# A helical minibinder against the response regulator SaeR

An arginine stands among the hydrophobic side chains of a mostly helical site on the response regulator SaeR from Nitrososphaeria. It shares this surface with an isoleucine, a methionine and several leucines, and a 68-residue minibinder lays two helices across them. The structures and binding effects described here are a model's predictions, presumably reasonable but not measured.

Target sequence: MLTESTVDNKHSIILVEDDIDVSNILAGHFNLAKFKVYKTASAIECLAKLKELNNRVDIILINGTIAADRGPMLIVNIRKLNLDVKIFALAENENSKTRVLDYGADEFAVKPISPTTVVEKISMLLMKKPVESQIK

Starting binder sequence: MKYKPTDSPETREIKAILYALLDQLFNTLDQTFLEVMDMAGVNEKKVTAIFDGIEKSLSAAVKAVDNL

Predicted structure:
């Protein structure tokens, strides 16, 4: 009988990325790092996944065209749900960094960035405990 | 991208109005989606598809406003 799923400290991530090749590459790297990965291609799909999971996810990575067109509004709307989920934003340049952080993202990085570095940054972000230990 | 250096003052005013409308529509879209998805008997797949289609239209409108 196999019970590998009894391992603690697995993290969960929603990827918000409409480029399937980028999404698959990131998902592969997060899978290797023992994350449970949920791939979504739009802000609405991200919100649907959050509902499906009862808002129980450790981090949301907003990448690609969605970050350019809608990313800040998705961040605002996630924060209106009063979620304590971590939000990591990837962008094409530094121009939006202050705005994205002001909207509630916990971290911001500029492309190009290796998937390995993204996983490292997210892993470090998740090692920081929230203000209170999680009840629930 | 939003405002170009070559935009006339009139164009910038029009863009500002349209962006404000689009921001409100995105906000309403998300909040309404979550409310409907919490209702008993909801067909989650069909509702998600409807709202995803609306989101695509709003995103296209943002790009159209960018290019005024």
């Amino acid at each position: 009988m196999l019970t590998e799923s009894t391992v603690d400290n697995k993290h969960s991530i929603i990827l918000v990325e409409d480029d399937i090749d980028v999404s698959n590459i990131l998902a592969g790297h997060f899978n290797l790092a023992k994350f449970k990965v949920y791939k979504t291609a739009s802000a609405i799909e991200c919100l649907a996944k959050l509902k499906e999971l009862n808002n129980r996810v450790d981090i949301i990575l907003i990448n690609g065209t969605i970050a350019a067109d809608r990313g800040p509004m998705l961040i605002v709307n996630i924060r209106k749900l009063n979620l304590d989920v971590k939000i990591f934003a990837l962008a094409e340049n530094e121009n939006s960094k202050t705005r994205v952080l002001d909207y509630g993202a916990d971290e911001f990085a500029v492309k190009p960035i290796s998937p390995t570095t993204v996983v490292e940054k997210i892993s470090m972000l998740l090692m920081k405990k929230p203000v209170e230990s999680q009840i629930k | 991208m939003k405002y170009k250096p070559t935009d006339s003052p009139e164009t910038r005013e029009i863009k500002a109005i349209l962006y404000a409308l689009l921001d409100q529509l995105f906000n309403t879209l998300d909040q309404t989606f979550l409310e409907v998805m919490d209702m008993a008997g909801v067909n989650e797949k069909k509702v998600t598809a409807i709202f995803d289609g609306i989101e695509k239209s709003l995103s296209a409108a943002v790009k159209a406003v960018d290019n005024l």

That arginine is target R70, which forms salt bridges with D30 on the binder's first helix and E55 on its second. Binder L29, F33 and F51 gather around target I44. The first helix also reaches target K51, N77 and K80.

## The edge at target M73 and R99

With D23E in its first helix, the binder is predicted to hold the target more tightly than the starting design does. Binder D23 only grazes target M73, whereas glutamate rests against that methionine and forms a salt bridge with target R99. The charge is unchanged, so the benefit presumably comes from the reach of an extra methylene. D23E is carried forward.

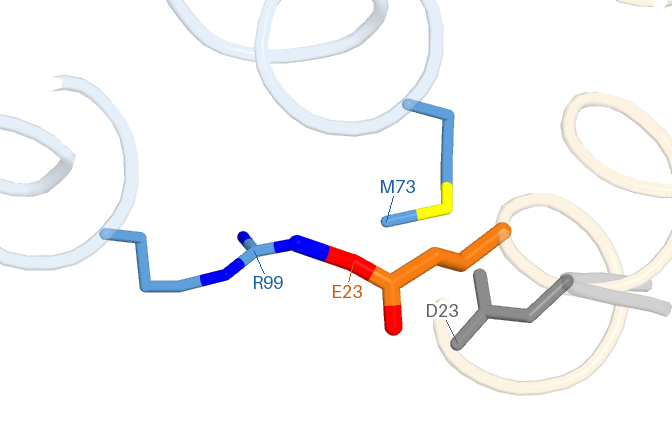
D23E beside target M73 and R99, with the old side chain in gray, the new one in orange and the target residues in blue. Each close-up shows one of several predicted models, with close polar atoms joined by dashes; the description keeps to bonds found in a majority of the models.

## The center around target I44 and R70

For L29F, the computed verdict is a badly impaired binder compared with the best design so far. Leucine at this first-helix position sits against target I44. With phenylalanine the binder has no reliable placement, so there are no new contacts to interpret. The likely trouble is shape: a broad, rigid ring may not fit where a leucine does, however hydrophobic both are.

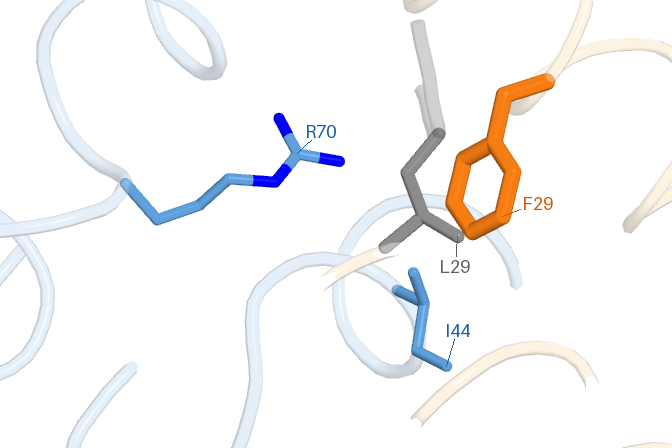
L29F with target I44 and R70.

The affinity predicted for E55Y falls far below that of the best design so far. From the second helix, binder E55 lies against target S42, A43 and I44, hydrogen-bonds to the backbone of A43 and I44, and pairs with R70. The tyrosine variant cannot be placed with confidence. A bulky, neutral phenol probably cannot stand in for a carboxylate that satisfies backbone amides and an arginine at once.

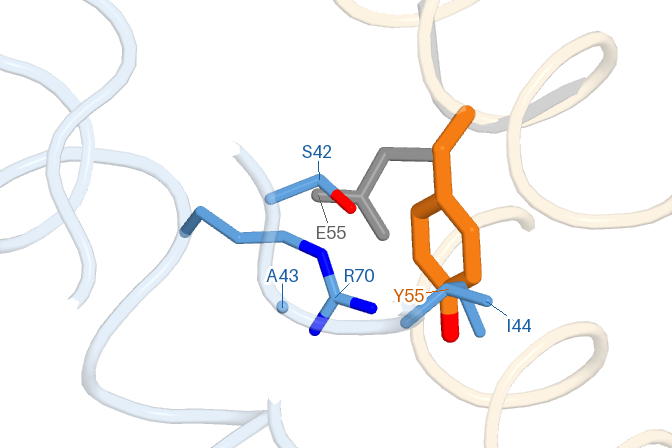
E55Y, laid onto the earlier design's pose, with target S42, A43, I44 and R70.

Carrying F33A, the binder is expected to be much weaker than the best design so far. The F33 ring extends from the first helix to cover target I44, L47 and A48, and without it no convincing complex emerges. A methyl group would presumably leave most of that nonpolar patch uncovered.

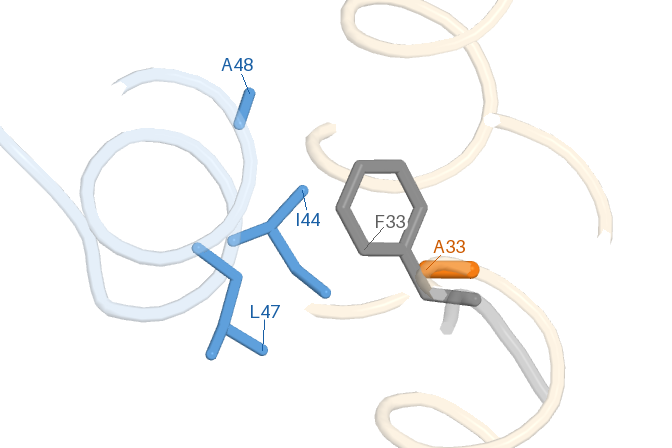
F33A with target I44, L47 and A48.

The predicted binding outlook for D30K is strongly negative. Binder D30, about a turn from F33, touches target L47, hydrogen-bonds to N77 and forms a salt bridge with R70. The lysine variant's position on the target is uncertain, but reversing the charge would plausibly turn attraction to the arginine into repulsion. The best design so far still carries only D23E.

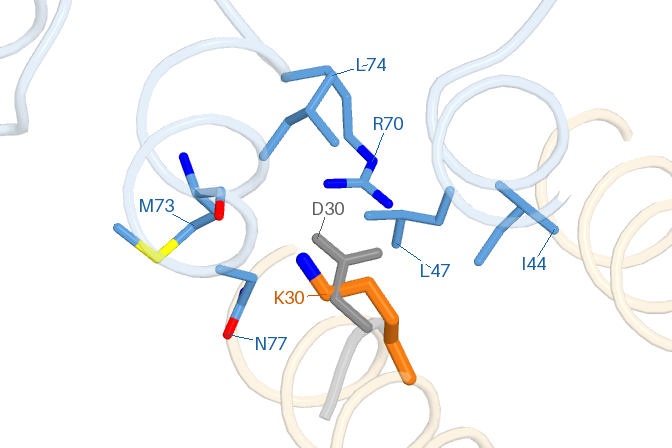
D30K, laid onto the earlier design's pose, with target residues including L47, R70 and N77.

## The second helix at target S42 and E45

The modeled complex suggests that D52V tightens binding greatly relative to the best design so far. Binder D52 hydrogen-bonds to target S42, but it also lies against the like-charged target E45. Valine gives up that hydrogen bond and settles against target I44. My reading is that exchanging a repulsion for nonpolar contact more than pays for the lost bond.

The rest of the interface adjusts too. Binder Q31 gains a hydrogen bond to target N77, as does binder E55 to target S42, while binder E23 and F26 slip off target M73 and E23 loses its bridge to target R99. D52V is kept alongside D23E.

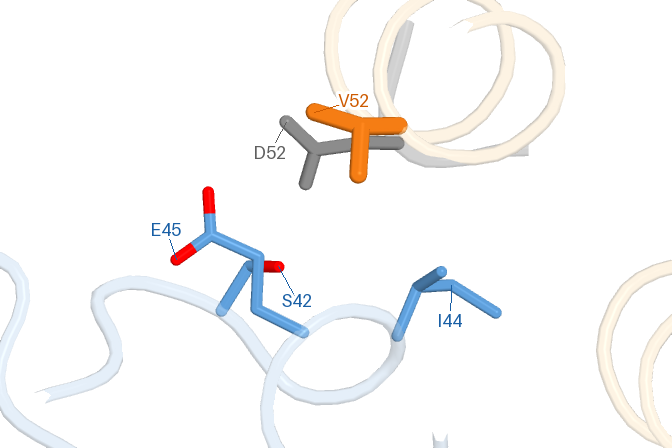
D52V with target S42, I44 and E45.

## The binding face of the first helix

Once F33Y is introduced, the binder is predicted to hold more loosely than the best design so far. Tyrosine still meets target I44 and L47, but it loses phenylalanine's contact with target A48, and binder T48 comes away from that alanine as well. The hydroxyl probably adds length and polarity where neither is welcome. Taken with the alanine result, this suggests a preference for a large, wholly nonpolar side chain.

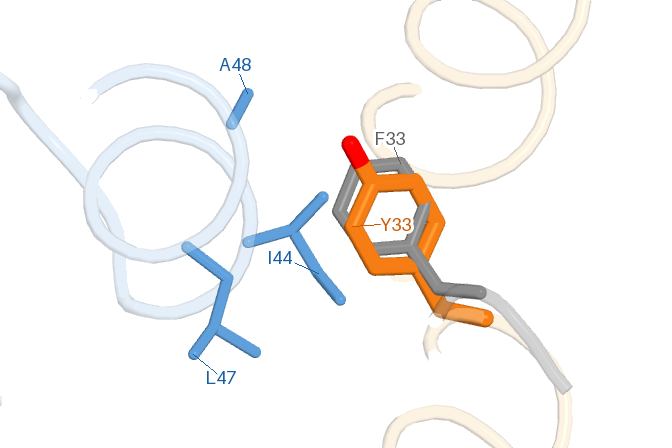
F33Y with target I44, L47 and A48.

For F26Y, the computed verdict is a binder about equivalent to the best design so far. Either ring leans on target R70, and the hydroxyl finds no new partner. This position seems more tolerant of tyrosine than binder position 33, but the variant is not adopted.

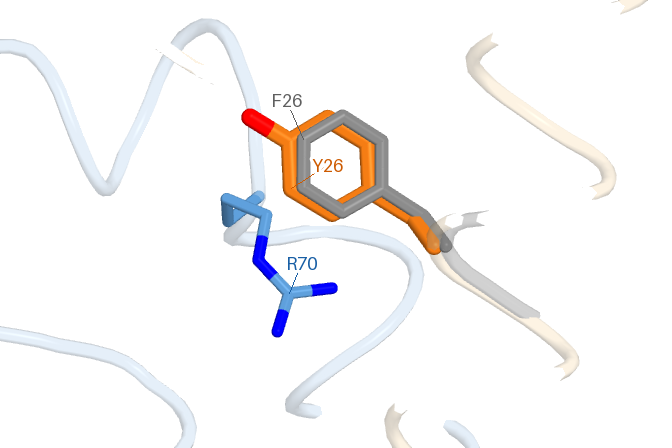
F26Y with target R70.

The predicted affinity with F26Y, N27D and D66N together exceeds that of the best design so far. Binder Y26 keeps the contact with target R70 and now also touches M73. Binder N27 simply rests on target M73, while D27 adds a hydrogen bond to target N77 and a salt bridge with K80. Position 66, on the binder's second helix, has no lasting target contact in either form.

Elsewhere, binder E23 regains target M73 and binder D30 meets target L47, although binder T48 leaves target A48 and binder K2 approaches the like-charged target R99. An acid facing K80 is an appealing explanation, since F26Y alone makes little difference, but no variant isolates N27D. All three substitutions are carried forward.

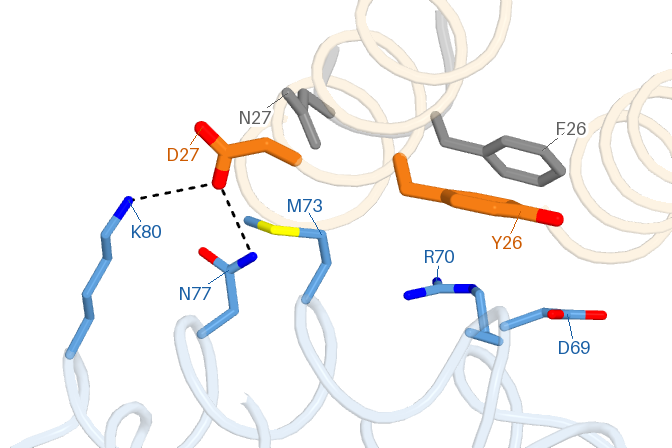
N27D and F26Y with target D69, R70, M73, N77 and K80.

## The flanks of target I44 and R70

Carrying K2D, M37D and F51E, the binder is expected to be far weaker than the best design so far. Beforehand, binder K2 sits in a loop near target R99, binder M37 lies along target K51, and binder F51 touches target I44. The variant yields no trustworthy arrangement. An acid at position 2 could in principle relieve repulsion, but replacing two hydrophobic interface residues with charges probably costs much more. Their separate effects are unknown.

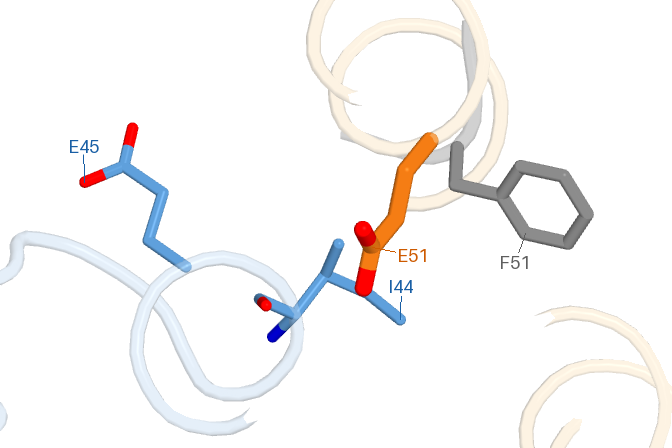
F51E, laid onto the earlier design's pose, with target I44 and E45.

The computed outlook for S59D is essentially neutral. Binder S59, a turn beyond E55, makes no persistent contact, and aspartate only brushes target R70. That arginine already pairs with binder D30 and E55, so another acid at its margin may have little to add. Serine stays.

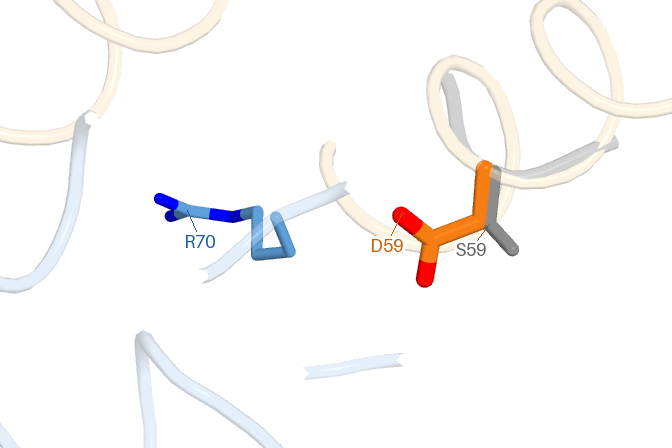
S59D with target R70.

In the model, T48Y loosens binding sharply relative to the best design so far. Threonine on the binder's second helix scarcely reaches target I44 and A48. Tyrosine presses against both, but binder V52 loses its own contact with I44. The ring may crowd the valine away from the target, so that filling an apparent gap disrupts a better fit next door.

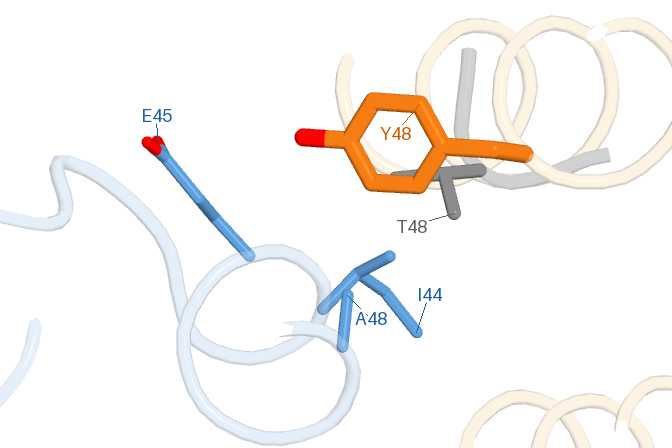
T48Y with target I44, E45 and A48.

## The binder's acidic contacts

With D27E, E44D and E55D in place, the binder is predicted to hold far more loosely than the best design so far. Binder E27 keeps target M73 and the bridge to K80 but loses the hydrogen bond to N77. Shortening binder E44 breaks its salt bridge with target K51. Binder D55 still reaches target I44 and R70, yet loses the hydrogen bonds to S42 and to the backbone of A43 and I44.

A new contact between binder L34 and target L81 evidently does not compensate. Every charge is conserved, which points to side-chain length and geometry, although this variant cannot apportion the loss.

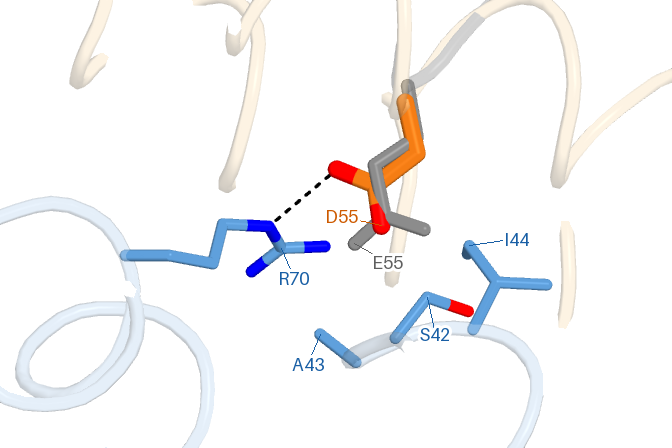
E55D with target S42, A43, I44 and R70.

For E55P, the computed verdict is a severely impaired binder. Proline can supply neither glutamate's hydrogen bonds around target S42, A43 and I44 nor its bridge to target R70, and the binder finds no well-defined position. Proline may also distort the second helix, but the missing carboxylate is what it shares with tyrosine at this site.

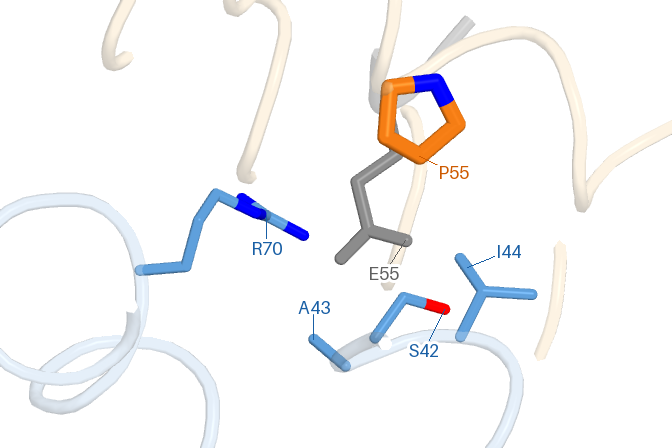
E55P with target S42, A43, I44 and R70.

## Along the target helix from I44 to K51

The affinity predicted for L29H trails far behind that of the best design so far. Histidine touches target I44 as leucine does, but binder E23 and Y26 both leave target M73. Other contacts appear, with binder L34, E44 and T48 meeting target N77, K51 and A48 respectively, and binder K2 moves away from target R99. As with phenylalanine, a flat ring seems a poor match for leucine's space, and this one is polar as well.

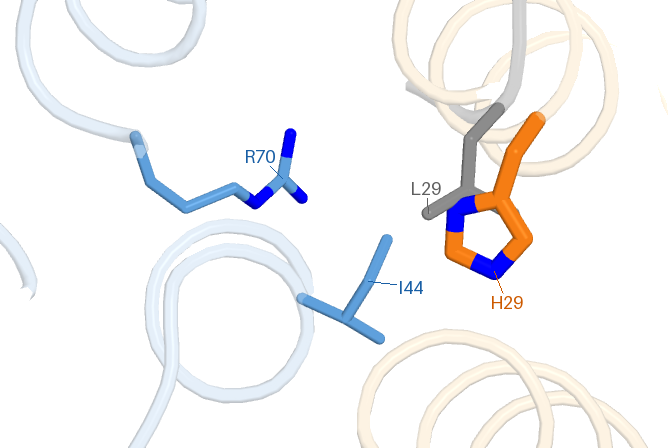
L29H with target I44 and R70.

Carrying L29I, M37H and F51N, the binder is expected to be much weaker than the best design so far. Binder H37 preserves methionine's contact with target K51, but binder I29 and N51 only skim target I44, which their predecessors meet firmly. Binder E23 and Y26 again lose target M73, and binder K2 leaves target R99. A thinner hydrophobic cover over I44 is the likely cause, though no single substitution can be blamed.

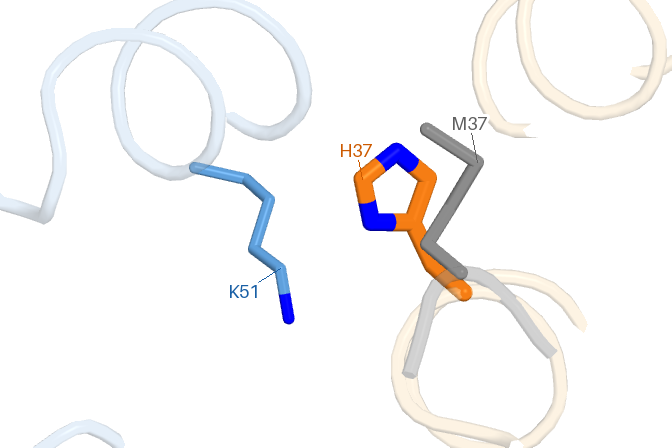
M37H with target K51.

The predicted outlook for E44D alone is negative. Binder E44, on the second helix, forms a salt bridge with target K51, whereas aspartate makes no stable target contact. Here too, binder E23 and Y26 lose target M73, and binder K2 moves away from target R99. The shorter acid apparently cannot reach the lysine. The drop is smaller than with D27E and E55D included, suggesting that one or both of those add to the cost.

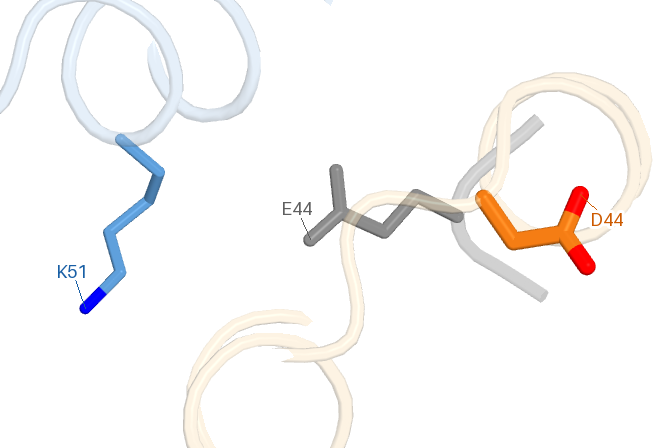
E44D with target K51.

Modeling suggests that L29A, D38N and V52H together greatly loosen binding relative to the best design so far. Binder L29 and V52 both bear on target I44 beforehand, while binder D38 only grazes target K51. The variant cannot be positioned reliably. Shrinking one partner of I44 and making another bulky and polar probably undoes that packing, although the three effects are not separated.

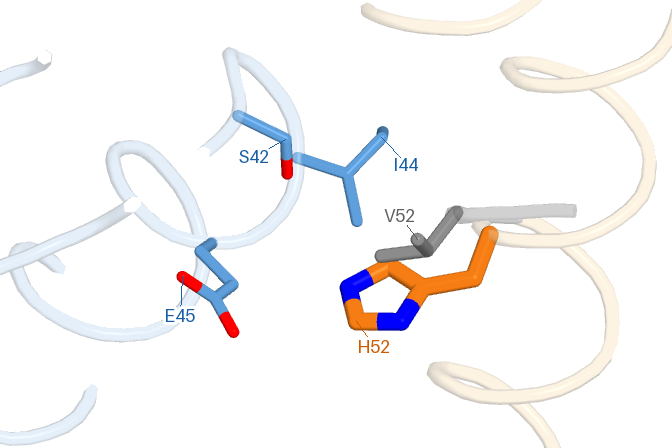
V52H with target S42, I44 and E45.

## The whole interface

The best design overall carries D23E, F26Y, N27D, D52V and D66N. It is predicted to bind far better than the starting design, and its interface is modeled with confidence.

Final binder sequence: MKYKPTDSPETREIKAILYALLEQLYDTLDQTFLEVMDMAGVNEKKVTAIFVGIEKSLSAAVKAVNNL

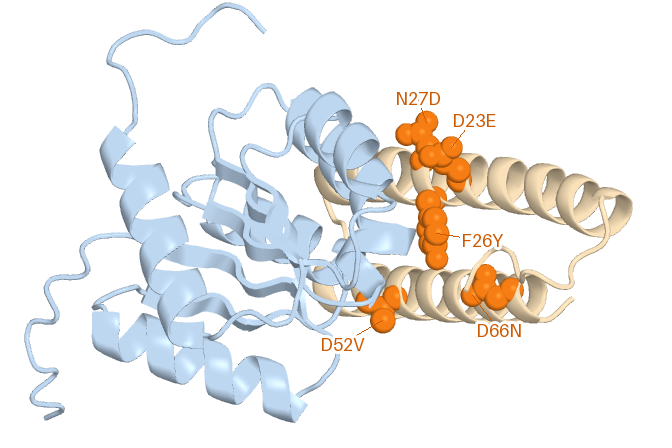
The whole final complex, with the target in pale blue, the binder in pale orange and the side chains that differ from the start as orange spheres.

The predictions favor a closely fitted nonpolar cluster around target I44, made of binder L29, F33, F51 and V52, with F33 also covering target L47 and A48. Single substitutions support leucine at 29, phenylalanine at 33 and valine at 52, while the case for F51 rests on combined changes.

Around that cluster they favor acids of suitable length. Binder D30 and E55 engage target R70, and E55 also reaches target S42 and the backbone of A43 and I44. Farther out, binder E23 pairs with target R99, binder E44 with target K51, and binder D27, never tested alone, with target K80. Binder position 26 accepts phenylalanine or tyrosine, and an extra acid at 59 adds little.

On the binder, the predictions argue against rings at 29, a bulky aromatic at 48, a small or hydroxyl-bearing residue at 33, and an acid at 52 beside target E45. They also disfavor a positive charge at 30, a shorter acid at 44, and giving up glutamate at 55.